# Side-chain swaps in a minibinder for a Prochlorococcus diphosphokinase

The target is 2-amino-4-hydroxy-6-hydroxymethyldihydropteridine diphosphokinase from Prochlorococcus.

Target sequence: MELSNLNIKNGLCISLGANIDSKFGSPLESLLICKPKIKEIINEWGDSSNEKKEEKSKFNANFFWSSIYETLPHGVDNEQPNYLNTLLLIKSNSFPKPSTKNAKLLLKELKKLERFFGREETPKGKKWLSRCLDLDILWWEDFHTVDEELTLPHPRFMNRNFVITPLSEILSRSQKITKFDDPKWSIN

Starting binder: MLRLKAFFNKKTNKLLIIIQDPDDPDRANAYVAKFDKKGNIIDIKQVADDYPTEDFEKLEDIEKLI

All structures and binding effects described here are computed predictions, and none has been measured.

## Lysine in place of Leu2

The first trial puts lysine in place of the binder's Leu2. This loop residue rests against the target's Asn10, Trp139 and Phe157, and its backbone hydrogen-bonds to Asn10.

Computed binding goes down sharply. Lys2 keeps no lasting contact with the target, and the binder's neighbouring Met1 loses touch with target Asp142. A charged side chain is probably a poor match for this largely aromatic patch. The starting design remains the parent sequence, the one on which the next swap is made.

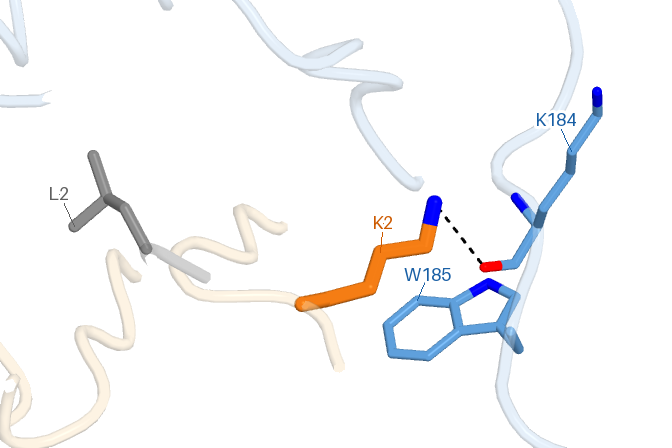
Lysine in place of Leu2, with the old binder overlaid on the new pose, showing the old side chain in gray, the new one in orange and target residues Lys184 and Trp185 in blue. Only one of the repeated predictions is pictured each time, with dashes for its possible hydrogen bonds; only those that persist from model to model count as bonds in the text.

## Asparagine in place of Ile17

Next comes asparagine in place of Ile17, which sits on the binder's second strand and leans on the target's helical Ser168 and Leu171.

The predicted effect is strongly negative, and Ile17 stays. The variant cannot be placed on the target with confidence, so its contacts are unknown. A small polar amide plausibly cannot replace isoleucine's hydrophobic packing, and asparagine is also less suited to a strand.

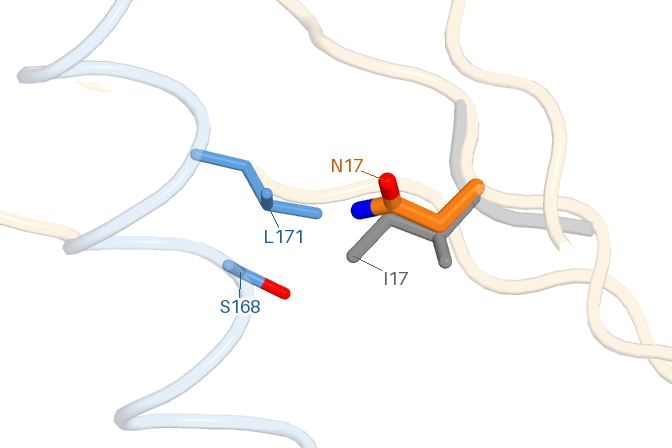
Asparagine in place of Ile17, overlaid on the earlier design's pose, beside target Ser168 and Leu171.

## Isoleucine in place of Leu4

This trial tests isoleucine in place of Leu4, a residue on the binder's first strand that lies against target Trp139.

The modelled interaction gets much stronger, and the variant becomes the parent sequence. Ile4 still meets Trp139, while the binder's Asp23 gains a hydrogen bond to target His144. So small a change in contacts hardly explains the size of the gain. Isoleucine branches at the beta carbon, close to the backbone, which may steady the strand and improve its fit against the tryptophan.

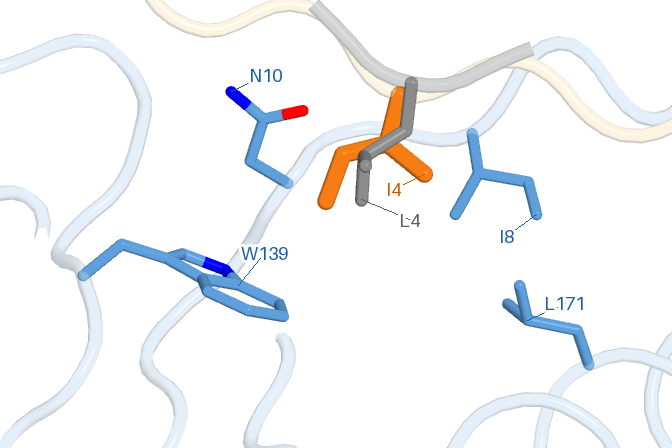
Isoleucine in place of Leu4, with target Ile8, Asn10, Trp139 and Leu171.

## Leucine, tryptophan and serine in place of Met1, Phe8 and Phe35

Here the binder gets leucine in place of Met1, tryptophan in place of Phe8 and serine in place of Phe35. Met1 touches target Asp142, and Phe8 pairs backbone to backbone with target Ser4. Phe35, on the third strand, covers the target's Ser168, Glu169 and Ser172.

Together the swaps are predicted to be harmful, and none is kept. Leu1 still reaches Asp142. Trp8 gives up the backbone pairing and lies against target Ser172, Gln175 and Lys176, while Ser35 only grazes the target. New hydrogen bonds to target Arg173 and Lys176 apparently do not compensate, though no single swap can be blamed.

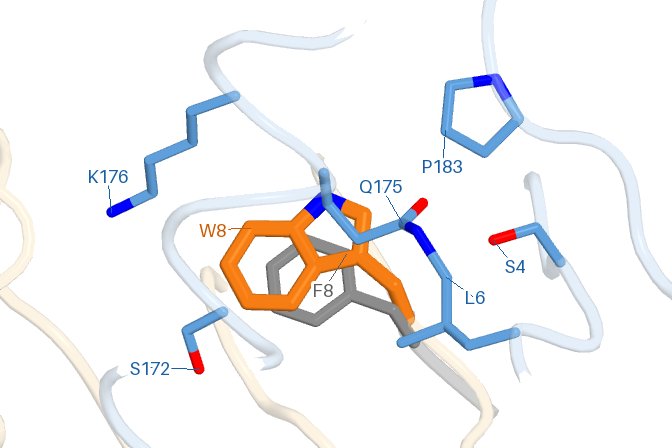
Tryptophan in place of Phe8, with target residues including Ser4, Ser172, Gln175 and Lys176.

## Isoleucine in place of Leu2

The next swap is isoleucine in place of the binder's Leu2, which now touches target Pro153 as well as Asn10, Trp139 and Phe157.

The modelled interaction gets far weaker, so leucine stays. Ile2 keeps the contacts with the three rings but loses both the packing and the backbone hydrogen bond with Asn10. The link from binder Asp23 to target His144 also disappears. Taken with the lysine result, this suggests that the site needs leucine's shape as well as its hydrophobicity.

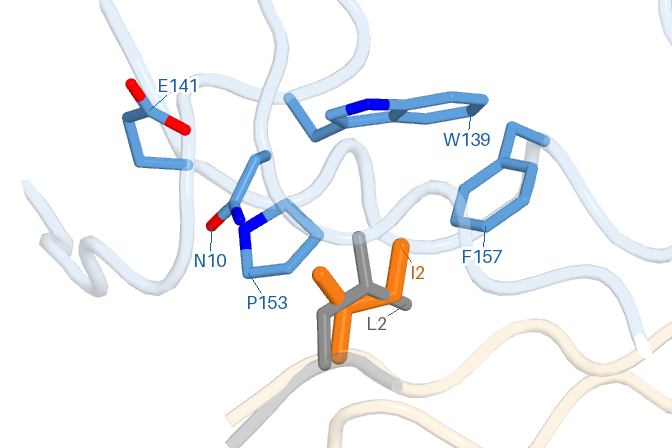
Isoleucine in place of Leu2, with target Asn10, Trp139, Glu141, Pro153 and Phe157.

## Alanine, tyrosine and glycine in place of Ile4, Phe8 and Lys11

This trial combines alanine in place of Ile4, tyrosine in place of Phe8 and glycine in place of Lys11. On the target, these binder residues respectively touch Trp139, pair with the backbone of Ser4 and brush Glu2.

Computed binding goes down steeply, and the parent sequence is unchanged. No reliable bound arrangement emerges. Alanine would leave much of the space beside Trp139 empty, but the other swaps may contribute too.

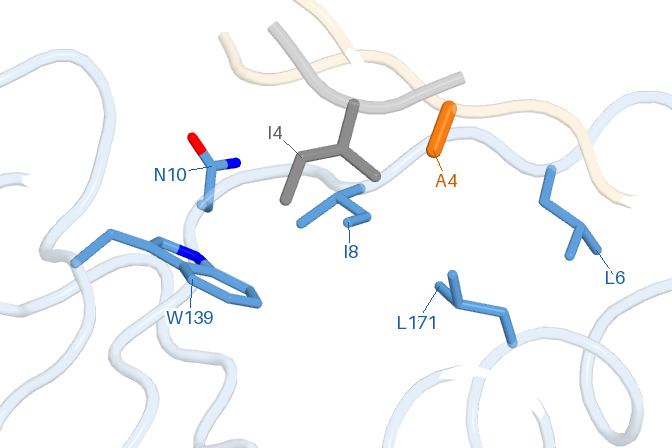
Alanine in place of Ile4, with target Leu6, Ile8, Asn10, Trp139 and Leu171.

## Valine in place of Ile41

Now the binder carries valine in place of Ile41, a loop residue that contacts the target's helical Thr165.

The swap is predicted to be helpful and joins the parent sequence. Val41 keeps Thr165 and also meets target Glu169. With one carbon fewer, it may let the loop settle more snugly against the helix.

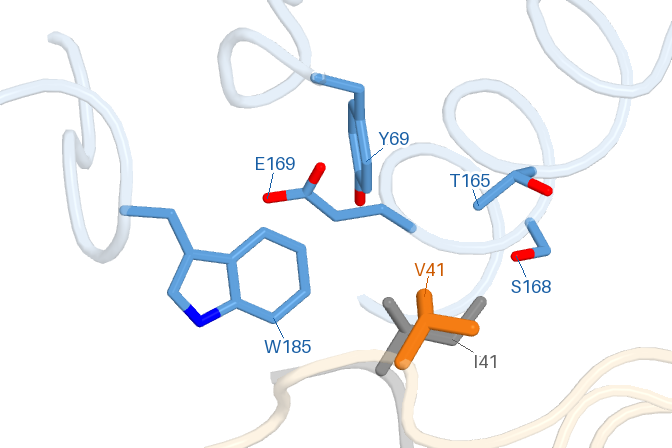
Valine in place of Ile41, with target residues including Tyr69, Thr165 and Glu169.

## Valine in place of Ile4

This trial puts valine in place of the binder's Ile4. In the parent sequence, Ile4 lies against target Trp139 and makes a backbone hydrogen bond to target Asn10.

The predicted effect is large and negative, so Ile4 is retained. Val4 loses both interactions and makes only glancing contact with the target's Asn10 and Leu171. Valine is beta-branched too, so branching alone is not enough. Isoleucine's extra carbon seems necessary to reach the tryptophan.

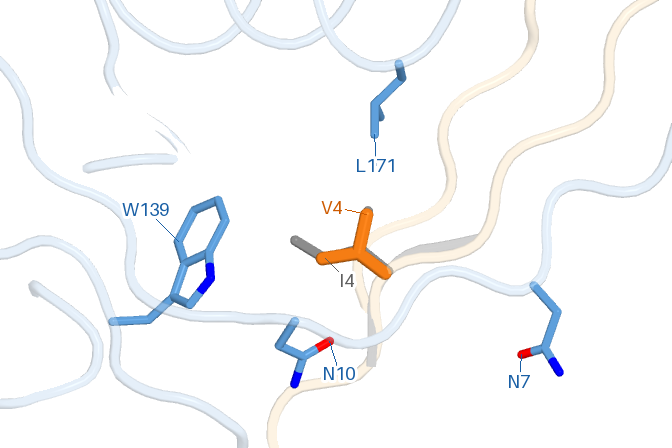
Valine in place of Ile4, with target Asn7, Asn10, Trp139 and Leu171.

## Leucine, tyrosine and histidine in place of Phe7, Asn29 and Tyr31

The binder next takes leucine in place of Phe7, tyrosine in place of Asn29 and histidine in place of Tyr31. Phe7 touches target Asn5. On the third strand, Asn29 meets target Met158, while Tyr31 hydrogen-bonds to the Met158 backbone and rests on target Ile164.

The modelled interaction gets weaker, and the set is dropped. Tyr29 and His31 preserve the old contacts and add target Asn159, but Leu7 finds no consistent partner. The binder also sits differently, losing the hydrogen bond from its Ile4 to target Asn10. That repositioning may outweigh the local gains, though it cannot be traced to one swap.

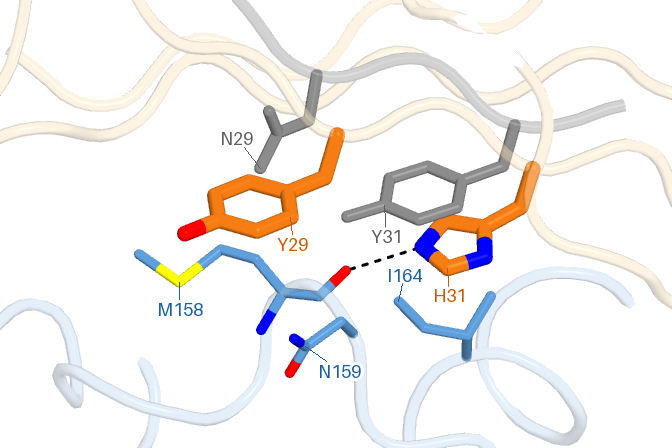
Histidine in place of Tyr31 and tyrosine in place of Asn29, with target Met158, Asn159 and Ile164.

## Tyrosine, valine and glutamine in place of Ile19, Phe35 and Asn40

This variant has tyrosine in place of Ile19, valine in place of Phe35 and glutamine in place of Asn40. Ile19, on the binder's second strand, sits against target Phe157 and Met158. Phe35 covers target Ser168, Glu169 and Ser172, and Asn40 skims target Lys184.

The combination is predicted to be very harmful and is not carried forward. Its position on the target is too uncertain to read contacts from. Tyrosine may crowd the space at position 19 and valine may underfill that at 35, but the trial cannot separate these effects.

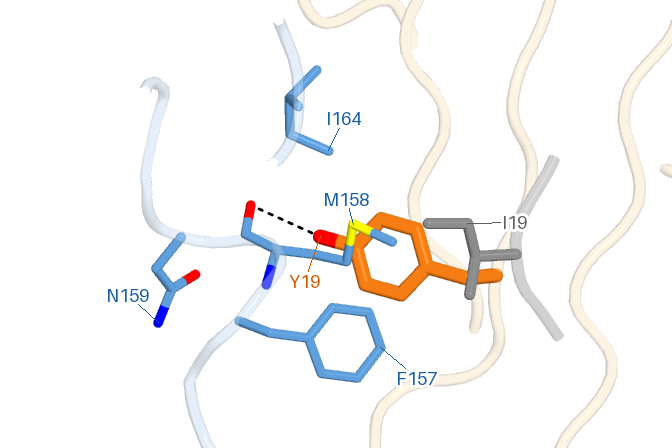
Tyrosine in place of Ile19, with target Phe157, Met158, Asn159 and Ile164.

## Glutamine in place of Ile4

The swap here is glutamine in place of Ile4, the binder's contact with target Trp139 and Asn10.

Computed binding goes down by a wide margin, leaving the parent sequence as it was. The prediction offers no trustworthy complex. Glutamine has ample length, so the likely trouble is a flexible, polar side chain where a firm hydrophobic one fits.

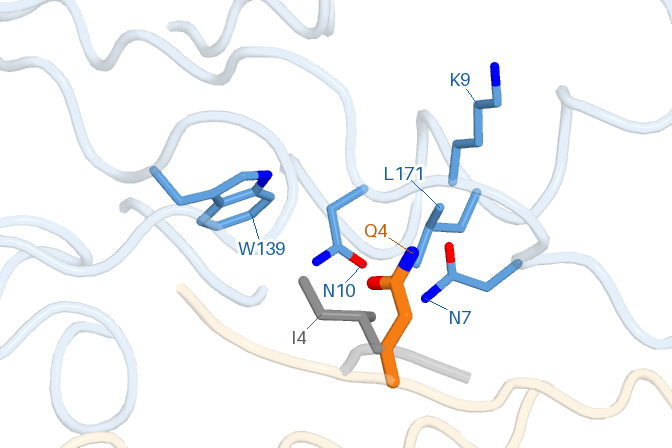
Glutamine in place of Ile4, overlaid on the earlier design's pose, with target residues including Asn10, Trp139 and Leu171.

## Arginine, tryptophan and histidine in place of Ile4, Phe8 and Leu59

This trial brings arginine in place of Ile4, tryptophan in place of Phe8 and histidine in place of Leu59. Binder Ile4 holds target Trp139 and Asn10. Phe8 lightly touches the target's N-terminal stretch and Gln175, and Leu59, in the binder's helix, grazes target Leu3.

The modelled interaction gets much weaker, and all three swaps are discarded. No dependable binding mode is found. Given the glutamine result, a long, charged residue at position 4 is a reasonable suspect, although it is not tested alone.

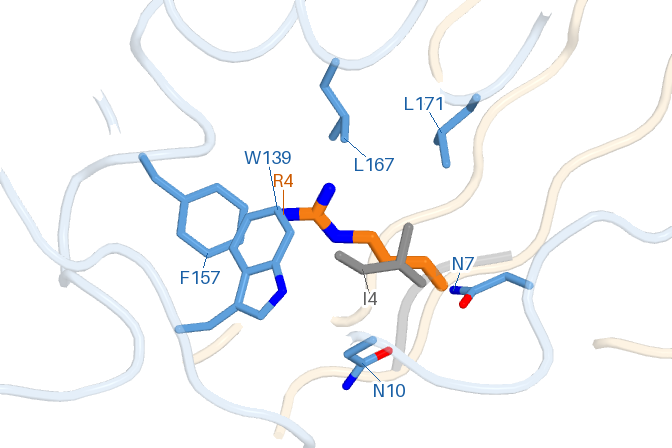
Arginine in place of Ile4, overlaid on the earlier design's pose, with target residues including Trp139, Phe157, Leu167 and Leu171.

## Aspartate in place of Phe35

Next is aspartate in place of the binder's Phe35, whose ring lies across target Ser168, Glu169 and Ser172.

The predicted effect is heavily negative, and phenylalanine stays. Asp35 forms a hydrogen bond to Ser172 and a salt bridge with target Lys176, but the ring's packing is gone, as is the hydrogen bond from binder Ile4 to target Asn10. The new polar links probably cannot repay that loss, especially with a negative charge placed near Glu169.

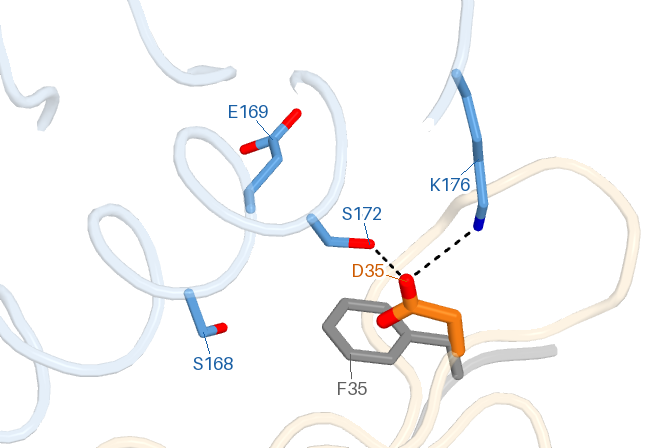
Aspartate in place of Phe35, with target Ser168, Glu169, Ser172 and Lys176.

## Serine, leucine and isoleucine in place of Lys5, Phe7 and Glu60

This trial joins serine in place of Lys5, leucine in place of Phe7 and isoleucine in place of Glu60. On the binder's first strand, Lys5 brushes target Asn7 and Phe7 touches target Asn5. Glu60, in the binder's helix, has no regular partner on the target.

Computed binding goes up, and all three swaps enter the parent sequence. The complex rearranges. Ser5 hydrogen-bonds to Asn7 and nestles against target Leu3 and Leu6. Leu7 meets the target's Leu6, Thr178, Phe180 and Trp185, and Ile60 also reaches Trp185. Binder Ile4 trades its hydrogen bond to target Asn10 for backbone pairing with target Ile8.

A new hydrophobic cluster around Trp185 may explain the gain, but no swap earns the credit alone. Leu7 found no partner in its earlier combination, so its role appears to depend on the accompanying changes.

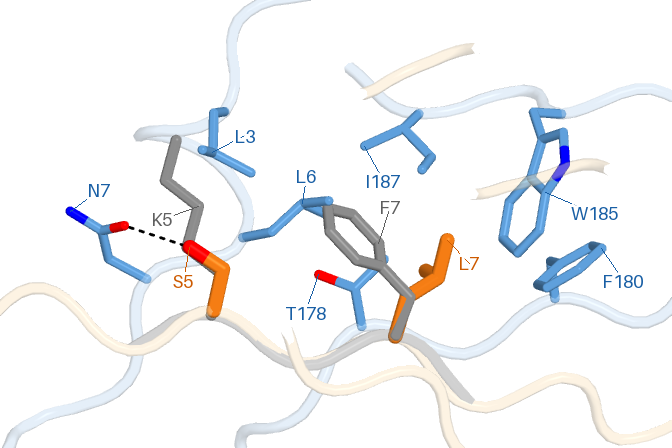
Leucine in place of Phe7 and serine in place of Lys5, with the old binder overlaid on the new pose, and target residues including Leu3, Leu6, Asn7, Phe180 and Trp185.

## Leucine in place of Asn9

The binder now gets leucine in place of Asn9, a first-strand residue that rests against target Phe180.

This swap is predicted to be highly harmful and is not kept. Leu9 holds no stable contact, the binder moves, and its Ile17, Gln20 and Phe56 lose touch with target Leu171, Leu3 and Glu2, respectively. Leucine might seem a natural partner for a phenylalanine, but asparagine may support a local backbone shape that keeps the surrounding contacts in place.

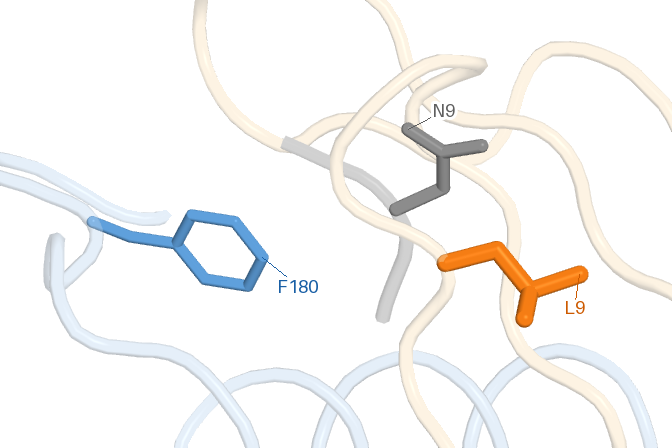
Leucine in place of Asn9, with target Phe180.

## Glutamine in place of Phe35

This trial puts glutamine in place of Phe35, the binder's cover for target Ser168, Glu169 and Ser172.

The modelled interaction gets weaker, so Phe35 remains. Gln35 hydrogen-bonds to Ser172 but loses the broad packing, and binder Phe56 parts from the target's N-terminus. As with aspartate, a polar link seems a poor exchange for the ring. The milder penalty could reflect glutamine's lack of charge, though the two trials have different parent sequences.

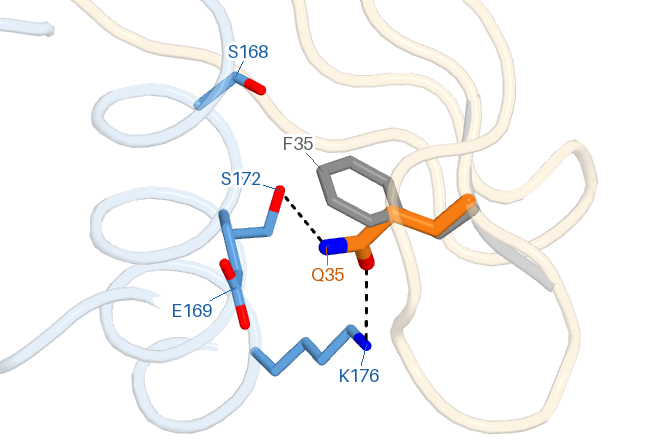
Glutamine in place of Phe35, with target Ser168, Glu169, Ser172 and Lys176.

## The resulting design

The best design overall carries Ile4, Ser5, Leu7, Val41 and Ile60. Its computed binding is far stronger than that of the starting binder, and its interface is predicted with confidence.

Final binder: MLRISALFNKKTNKLLIIIQDPDDPDRANAYVAKFDKKGNVIDIKQVADDYPTEDFEKLIDIEKLI

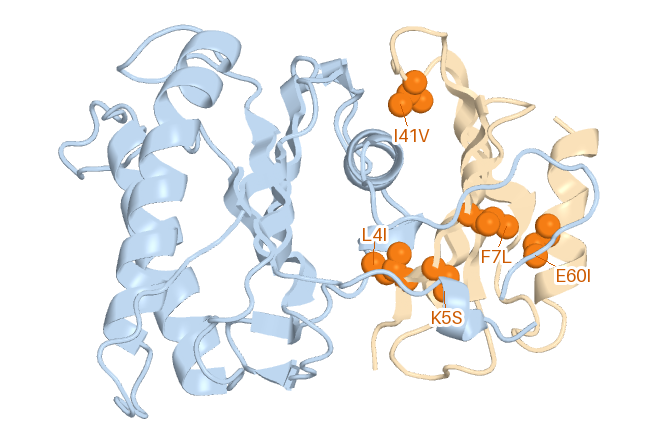
The whole final complex, with the target in pale blue, the binder in pale orange and the side chains that differ from the start as orange spheres.

## What this target wants from a binder

The predictions favor closely fitted hydrophobic side chains around target Trp139: leucine at binder position 2 and isoleucine at position 4. Even near relatives fare much worse at these positions, as do polar or charged replacements.

Along the target's helical surface, they favor isoleucine at binder position 17 against Leu171, phenylalanine at 35 over Ser168, Glu169 and Ser172, and the compact valine at 41 beside Thr165. Binder Ile19, Asn29 and Tyr31 gather around target Met158, though they are only tested in combinations.

The binder's first strand pairs with the target's backbone at Leu6 and Ile8, and again at Thr178 and Phe180. Here the predictions favor keeping Asn9 and taking Ser5, Leu7 and the helix residue Ile60 as a set, with the last two against target Trp185.

They argue against exchanging well-packed nonpolar side chains for hydrogen bonds or salt bridges, and against assuming that any hydrophobic residue will suit a hydrophobic site.